Q: The target is a DUF4183 domain-containing protein from Eubacteriales: MVREGDNKMALKLFKLAATAPAITDTNYYYTATAAITVASGASFQLSRTKWSTGSGGTPASFPAKSNGYYNLVVNGVLQQSVFYSVNTASNIHLLNPGTSSYTIPRSAPITLGLAKIDQNSVVIP

The starting minibinder is: SLFEQFEEDLRTLRRIFRRMIRDIVRSMLEEGDYSREEIRDTVRELRQKHYDMTMDIIDNFLAAL

Folding the sequences together gives this model.
């Protein structure tokens, strides 16, 4: 009468509550006050004290990415992860692992985004 | 030659990362705001970036054969 597969699909839908991921997106802002040139094999420190939060204060630290990821956007351009390093205690370094120098113009906006995915357990009956 | 360029690319990348790691670690030590664990984690991250770029060089060489 009822096929065994059909019955299993109906039972599968009966008592499940989905896990509801919570996505937290935190942004930090830095403005280059002068042009920044990074020679091949060099780095440049974007000092923590020159960053601001969305509320306007300076961050006490940069959070670890843990269950998330960073995005660094320089003058509107998303940077490959090999071109920066985030130190969770205090600083971000721009890196140049390439063979040519690059320059960030004065007043260029620099944004670090952290997207974290937190998973809270939902009671499954 | 293709192989000579491949060897030069690997050598150049190794030199670049050795300098970057040295300079960043020295800077972190001079500031004094970093725990030993934080410095180790930074070096680990930089070494991972070096590995990823090395694999790109290898993949490009193999694709050109």
């Amino acid at each position: 009468m009822v096929r065994e597969g059909d019955n299993k699909m109906a039972l599968k839908l009966f008592k499940l509550a989905a896990t509801a991921p919570a996505i937290t997106d935190t942004n930090y802002y830095y403005t280059a006050t002068a042009a920044i040139t990074v020679a091949s094999g060099a780095s440049f420190q974007l000092s923590r004290t020159k960053w601001s939060t969305g509320s306007g204060g300076t961050p006490a630290s940069f959070p670890a990415k843990s269950n998330g990821y960073y995005n660094l956007v320089v003058n509107g351009v998303l940077q490959q992860s090999v071109f920066y390093s985030v130190n969770t205690a205090s600083n971000i370094h721009l890196l140049n692992p390439g063979t040519s120098s690059y320059t960030i113009p004065r007043s260029a906006p620099i944004t670090l985004g952290l997207a974290k995915i937190d998973q809270n357990s939902v009671v499954i009956p | 030659s293709l192989f000579e360029q491949f060897e030069e690319d690997l050598r150049t990348l190794r030199r670049i990362f050795r300098r970057m790691i040295r300079d960043i670690v020295r800077s972190m030590l001079e500031e004094g705001d970093y725990s030993r664990e934080e410095i180790r984690d930074t070096v680990r991250e930089l070494r991972q970036k070096h590995y990823d770029m090395t694999m790109d060089i290898i993949d490009n060489f193999l694709a050109a054969l």

A: All structures and effects described here are model predictions, and none has been tested by experiment.

Q: What does Tyr34→His do? This binder loop residue rests against target Asn87 and Ser90 and hydrogen-bonds to Ser90 and Asn91.

A: It is predicted to be beneficial, and the variant becomes the running best. His34 keeps only the bond to Asn91. A smaller ring may suit this polar patch, though the contacts alone do not explain the gain.

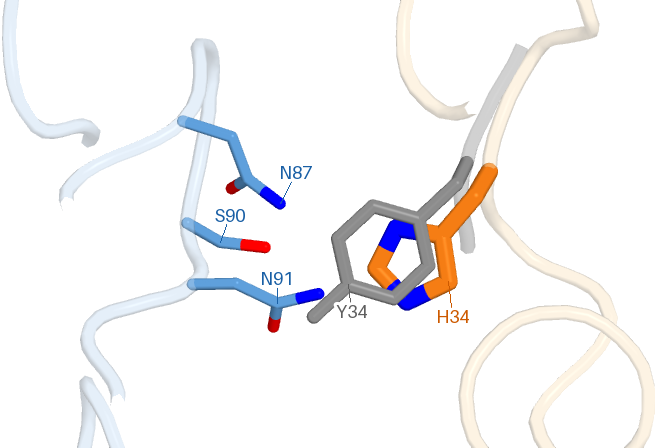
Tyr34→His near target Asn87, Ser90 and Asn91, with the old side chain gray, the new one orange and target residues blue. In every panel, a dashed line is a polar contact in that particular model; a bond that most other predictions lack is treated as absent in the text.

Q: Binder Ser27, in helix 1, only grazes target Gln45. What about Ser27→Glu?

A: The predicted effect is positive, so Glu27 joins His34 in the running best. It lies against Gln45 and hydrogen-bonds to target His93. The longer side chain probably reaches polar partners that serine cannot.

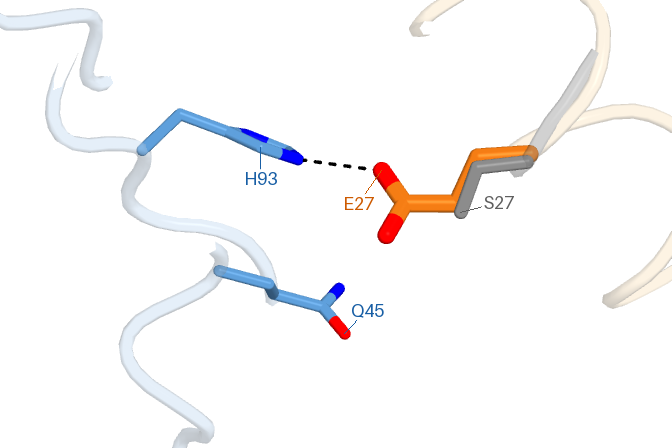
Ser27→Glu with target Gln45 and His93.

Q: In helix 2, binder Thr42 hydrogen-bonds to target Asn87. How does Thr42→Met fare?

A: It is predicted to be strongly beneficial and is carried forward. Met42 trades the bond for packing against Asn87. Binder Met20 gains target Asn96 and loses Ala42, while binder Ile16 and Arg19 leave target Gly41. A longer nonpolar side chain may fill the space better, and methionine also favors helices more than threonine does.

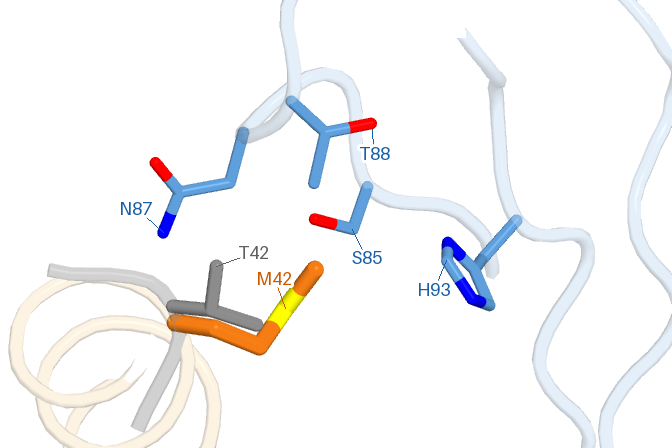
Thr42→Met with target Ser85, Asn87, Thr88 and His93.

Q: And Met53→Glu, where the binder's helix 2 meets target Val82 and Pro97?

A: The predicted effect is strongly negative, so Met53 stays. Glu53 touches Val82 but not Pro97, and binder contacts with target Gln45 and Asn87 also drop away. A charge is probably costly between two nonpolar residues.

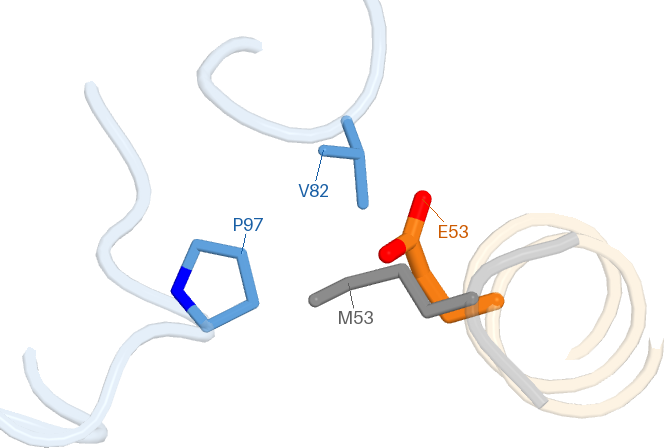
Met53→Glu with target Val82 and Pro97.

Q: Binder Met20, in helix 1, spans target Gly41, Leu95, Asn96 and Pro97. What happens with Met20→Val?

A: It is predicted to be highly deleterious and is dropped. No reliable bound arrangement emerges. Valine is nonpolar too, but likely too short to cover this patch.

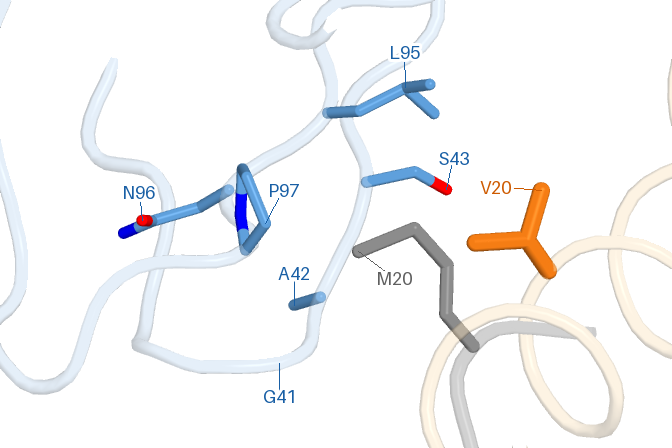
Met20→Val with target Gly41, Ala42, Ser43, Leu95, Asn96 and Pro97.

Q: What of Leu46→Tyr? The binder's leucine sits in helix 2 against target Leu95.

A: The predicted effect is large and negative, and Leu46 remains. Tyr46 keeps Leu95 and adds packing and a hydrogen bond with target Ser85. Helix 1 regains some contact with target Gly41 but loses packing on Asn96, Ser43 and Gln45, suggesting that the bulky ring shifts the binder.

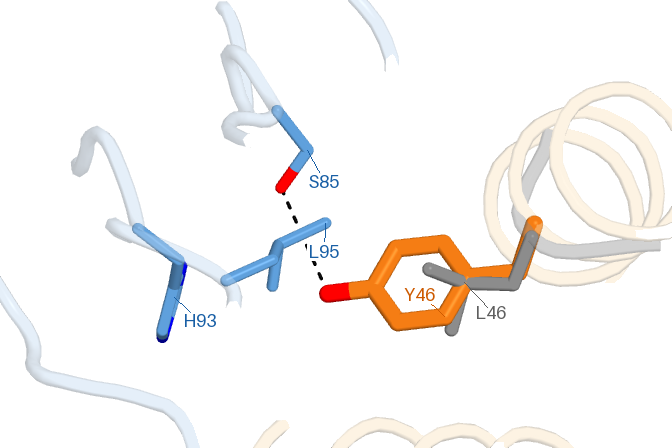
Leu46→Tyr with target Ser85, His93 and Leu95.

Q: Binder Lys49, in helix 2, hydrogen-bonds to the backbone of target Ser81 and Tyr84 and lies along Val82 and Leu95. What does Lys49→Asn do?

A: It is predicted to be strongly deleterious and is not kept. Asn49 touches only Val82, losing both backbone bonds. Asparagine can donate hydrogen bonds, but probably cannot reach that far.

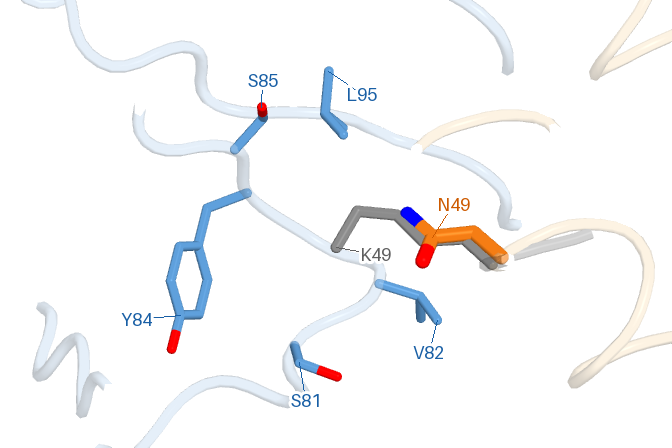
Lys49→Asn with target Ser81, Val82, Tyr84, Ser85 and Leu95.

Q: What if that same lysine, with its backbone bonds, undergoes Lys49→Asp?

A: The predicted effect is strongly negative, leaving the running best unchanged. The binder's placement becomes uncertain. Aspartate is short, and its negative charge would likely be unwelcome near backbone carbonyl oxygens.

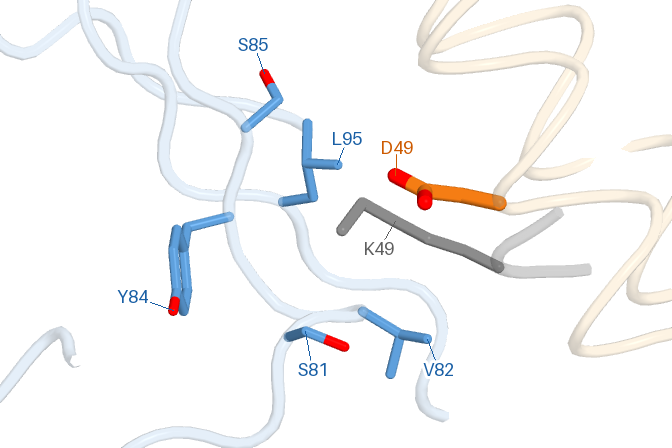
Lys49→Asp with target Ser81, Val82, Tyr84, Ser85 and Leu95.

Q: Binder Glu7, in helix 1, has no lasting contact with the target. How does Glu7→Tyr turn out?

A: It is predicted to be neutral, and Glu7 is retained. Tyrosine finds no steady partner either, which probably explains the result, although binder Glu45 stops packing against target Ser85.

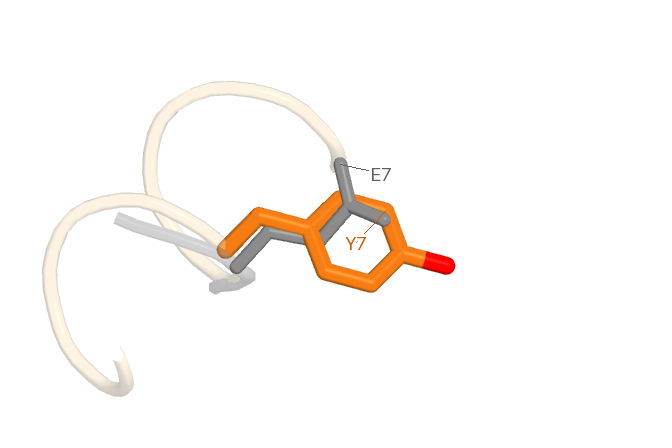
Glu7→Tyr, with no target residue close enough to be drawn.

Q: Lys49→Arg keeps the charge on the binder side chain that bonds to target Ser81 and Tyr84. What is the result?

A: It is predicted to be highly deleterious, so lysine stays. The variant has no dependable docking position. Positive charge alone seems insufficient, perhaps because arginine's broad, flat tip cannot fit where lysine's compact amine does.

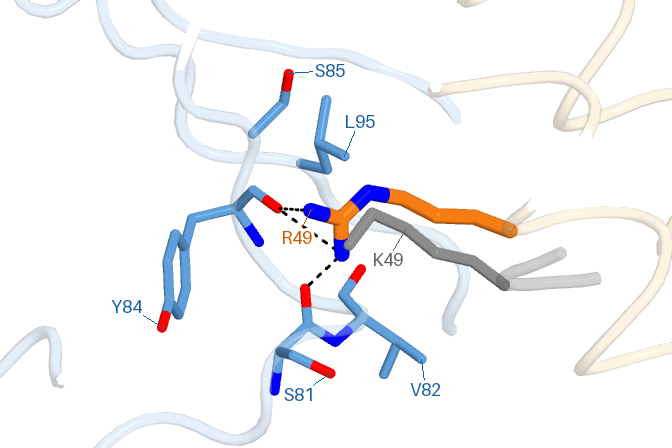
Lys49→Arg with target Ser81, Val82, Tyr84, Ser85 and Leu95.

Q: In helix 1, binder Ile24 rests on target Ser43. What about Ile24→Trp?

A: The predicted effect is strongly negative, and the mutation is discarded. Trp24 hydrogen-bonds to Ser43 and touches target Ser85, His93 and Leu95, but binder Glu27 loses target Gln45 and binder Met20 loses Asn96. The large ring may wedge its neighbors away from their partners.

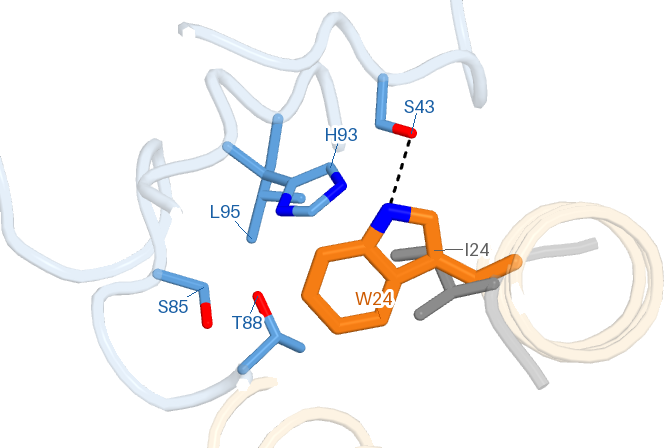
Ile24→Trp with target Ser43, Ser85, Thr88, His93 and Leu95.

Q: How does the binder respond to Lys49→Ala, at the residue that reaches target Ser81, Val82, Tyr84 and Leu95?

A: It is predicted to be strongly deleterious and is set aside. No trustworthy complex results. Alanine adds neither bulk nor an opposing charge, so the loss of lysine's own interactions is the likely cause.

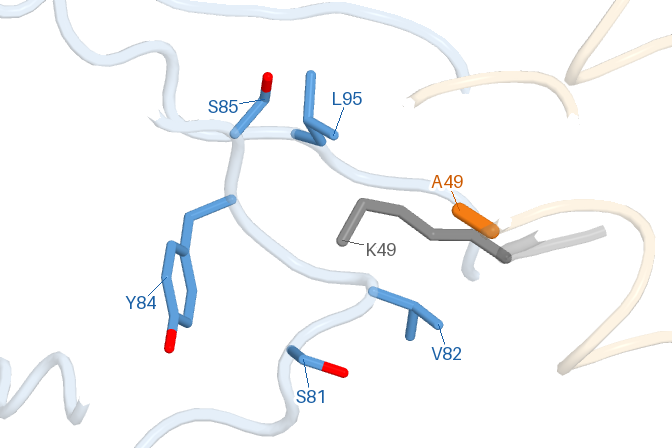
Lys49→Ala with target Ser81, Val82, Tyr84, Ser85 and Leu95.

Q: Binder Met42 leans on target Asn87. What comes of Met42→Phe?

A: The predicted effect is neutral, and the running best keeps methionine. Phe42 lies against target Ser85 and His93 instead, while binder Asp41 and Glu45 give up contacts with the Ser85–Asn87 stretch. Gains and losses may cancel, suggesting room for more than one large nonpolar side chain.

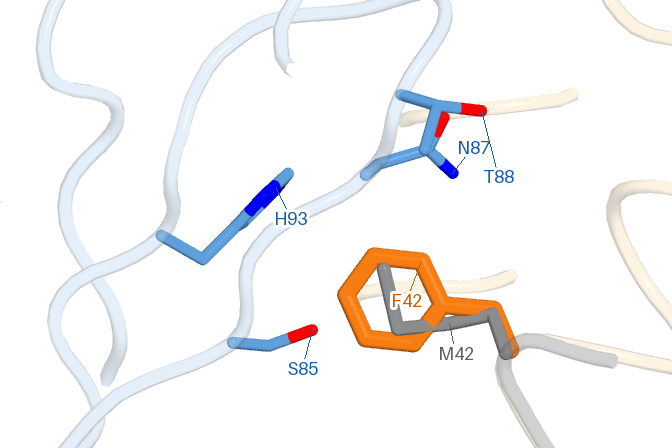
Met42→Phe with target Ser85, Asn87, Thr88 and His93.

Q: And Ile16→Val, where the binder's helix 1 touches target Pro97?

A: It is predicted to be deleterious, so Ile16 stays. Val16 keeps Pro97 and adds target Gly41, but binder Met20, Glu27 and Asp41 each lose a contact. The shorter side chain may let the helix settle differently, at a cost elsewhere.

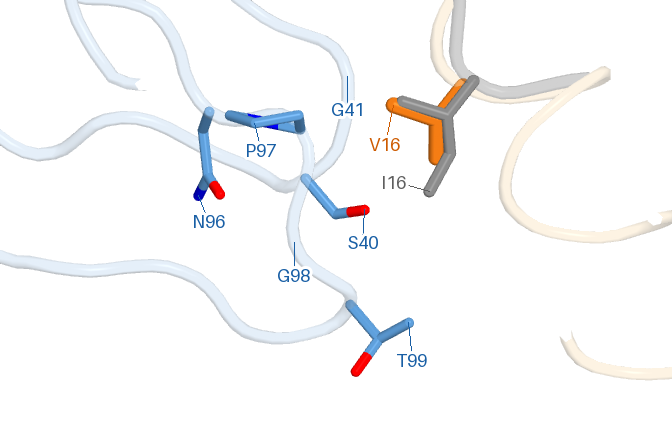
Ile16→Val with target Ser40, Gly41, Asn96, Pro97, Gly98 and Thr99.

Q: Binder Asp41, in helix 2, has a backbone hydrogen bond with target Asn87. What does Asp41→Asn do?

A: It is predicted to be neutral and is not adopted. Asn41 has no consistent target contact, so neither that bond nor the charge appears to matter much.

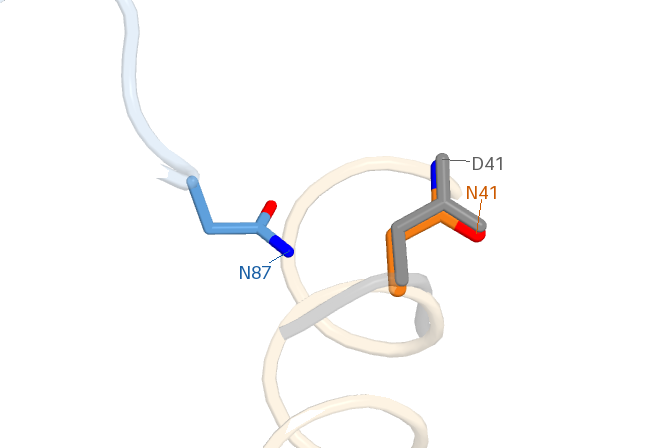
Asp41→Asn with target Asn87.

Q: Binder Met28, in helix 1, just brushes target Thr88. How does Met28→Tyr fare?

A: The predicted effect is negative, and Met28 remains. Tyr28 hydrogen-bonds to target Asn87 and touches His93. However, binder Asp41 and Met42 lose Asn87, with Met42 turning to Ser85, and binder Glu27 stops packing against Gln45. The ring seems to compete with existing contacts.

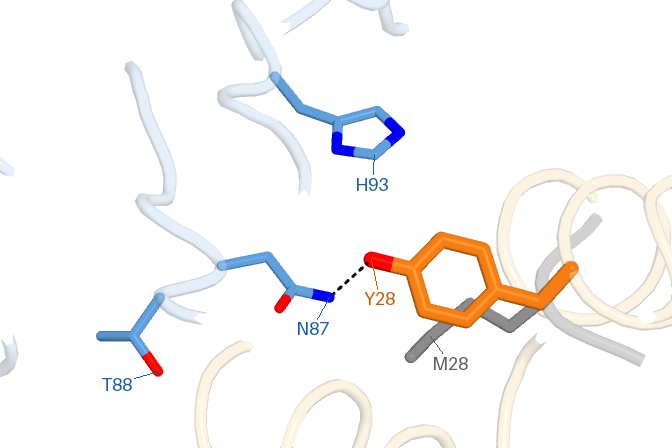
Met28→Tyr with target Asn87, Thr88 and His93.

Q: What about Ile24→Lys, at the binder residue resting on target Ser43?

A: It is predicted to be highly deleterious, and isoleucine is kept. The binder cannot be placed with confidence. Like tryptophan, lysine may overrun a snug space, and it could also bury a charge.

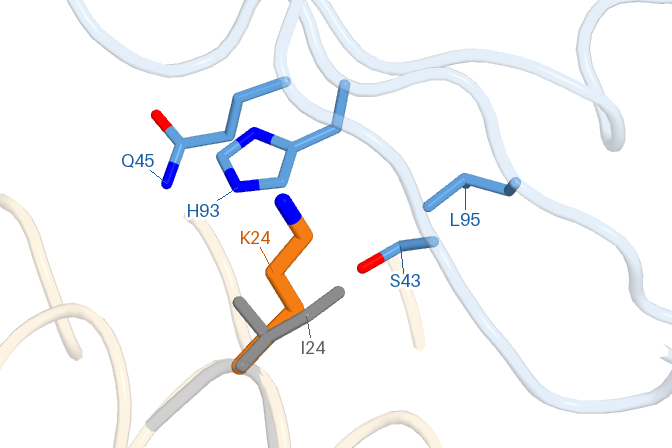
Ile24→Lys, laid onto the earlier design's pose, with target Ser43, Gln45, His93 and Leu95.

Q: Which design is best overall?

A: The one combining Tyr34→His, Ser27→Glu and Thr42→Met is predicted to be far better than the start, with a confidently modelled interface. Its sequence is: SLFEQFEEDLRTLRRIFRRMIRDIVREMLEEGDHSREEIRDMVRELRQKHYDMTMDIIDNFLAAL

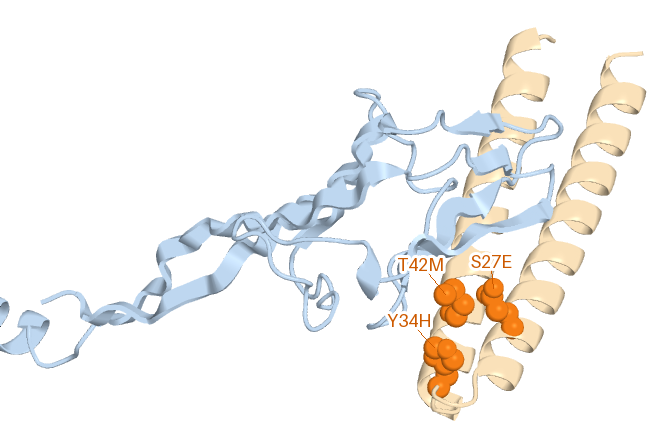
The whole final complex, with the target pale blue, the binder pale orange and side chains that differ from the start as orange spheres.

Q: What does this target want from a binder?

A: The predictions favor nonpolar cover for target Val82, Leu95 and Pro97, supplied by binder Ile16, Phe17, Met20, Leu46 and Met53, with Ile24 beside target Ser43. They favor lysine specifically at binder position 49, bonding to the backbone of target Ser81 and Tyr84, and methionine or phenylalanine over threonine at 42.

Around these, binder Glu27 and Glu31 bond to target Gln45, Glu27 also to His93, and Glu45 to Ser85 and Asn87. Histidine is preferred to tyrosine at binder position 34, although it is not among the final design's contacts.

The predictions disfavor shortening binder positions 16 or 20, adding charge at 24 or 53, and placing large rings at 24, 28 or 46, where new contacts come at the expense of existing ones.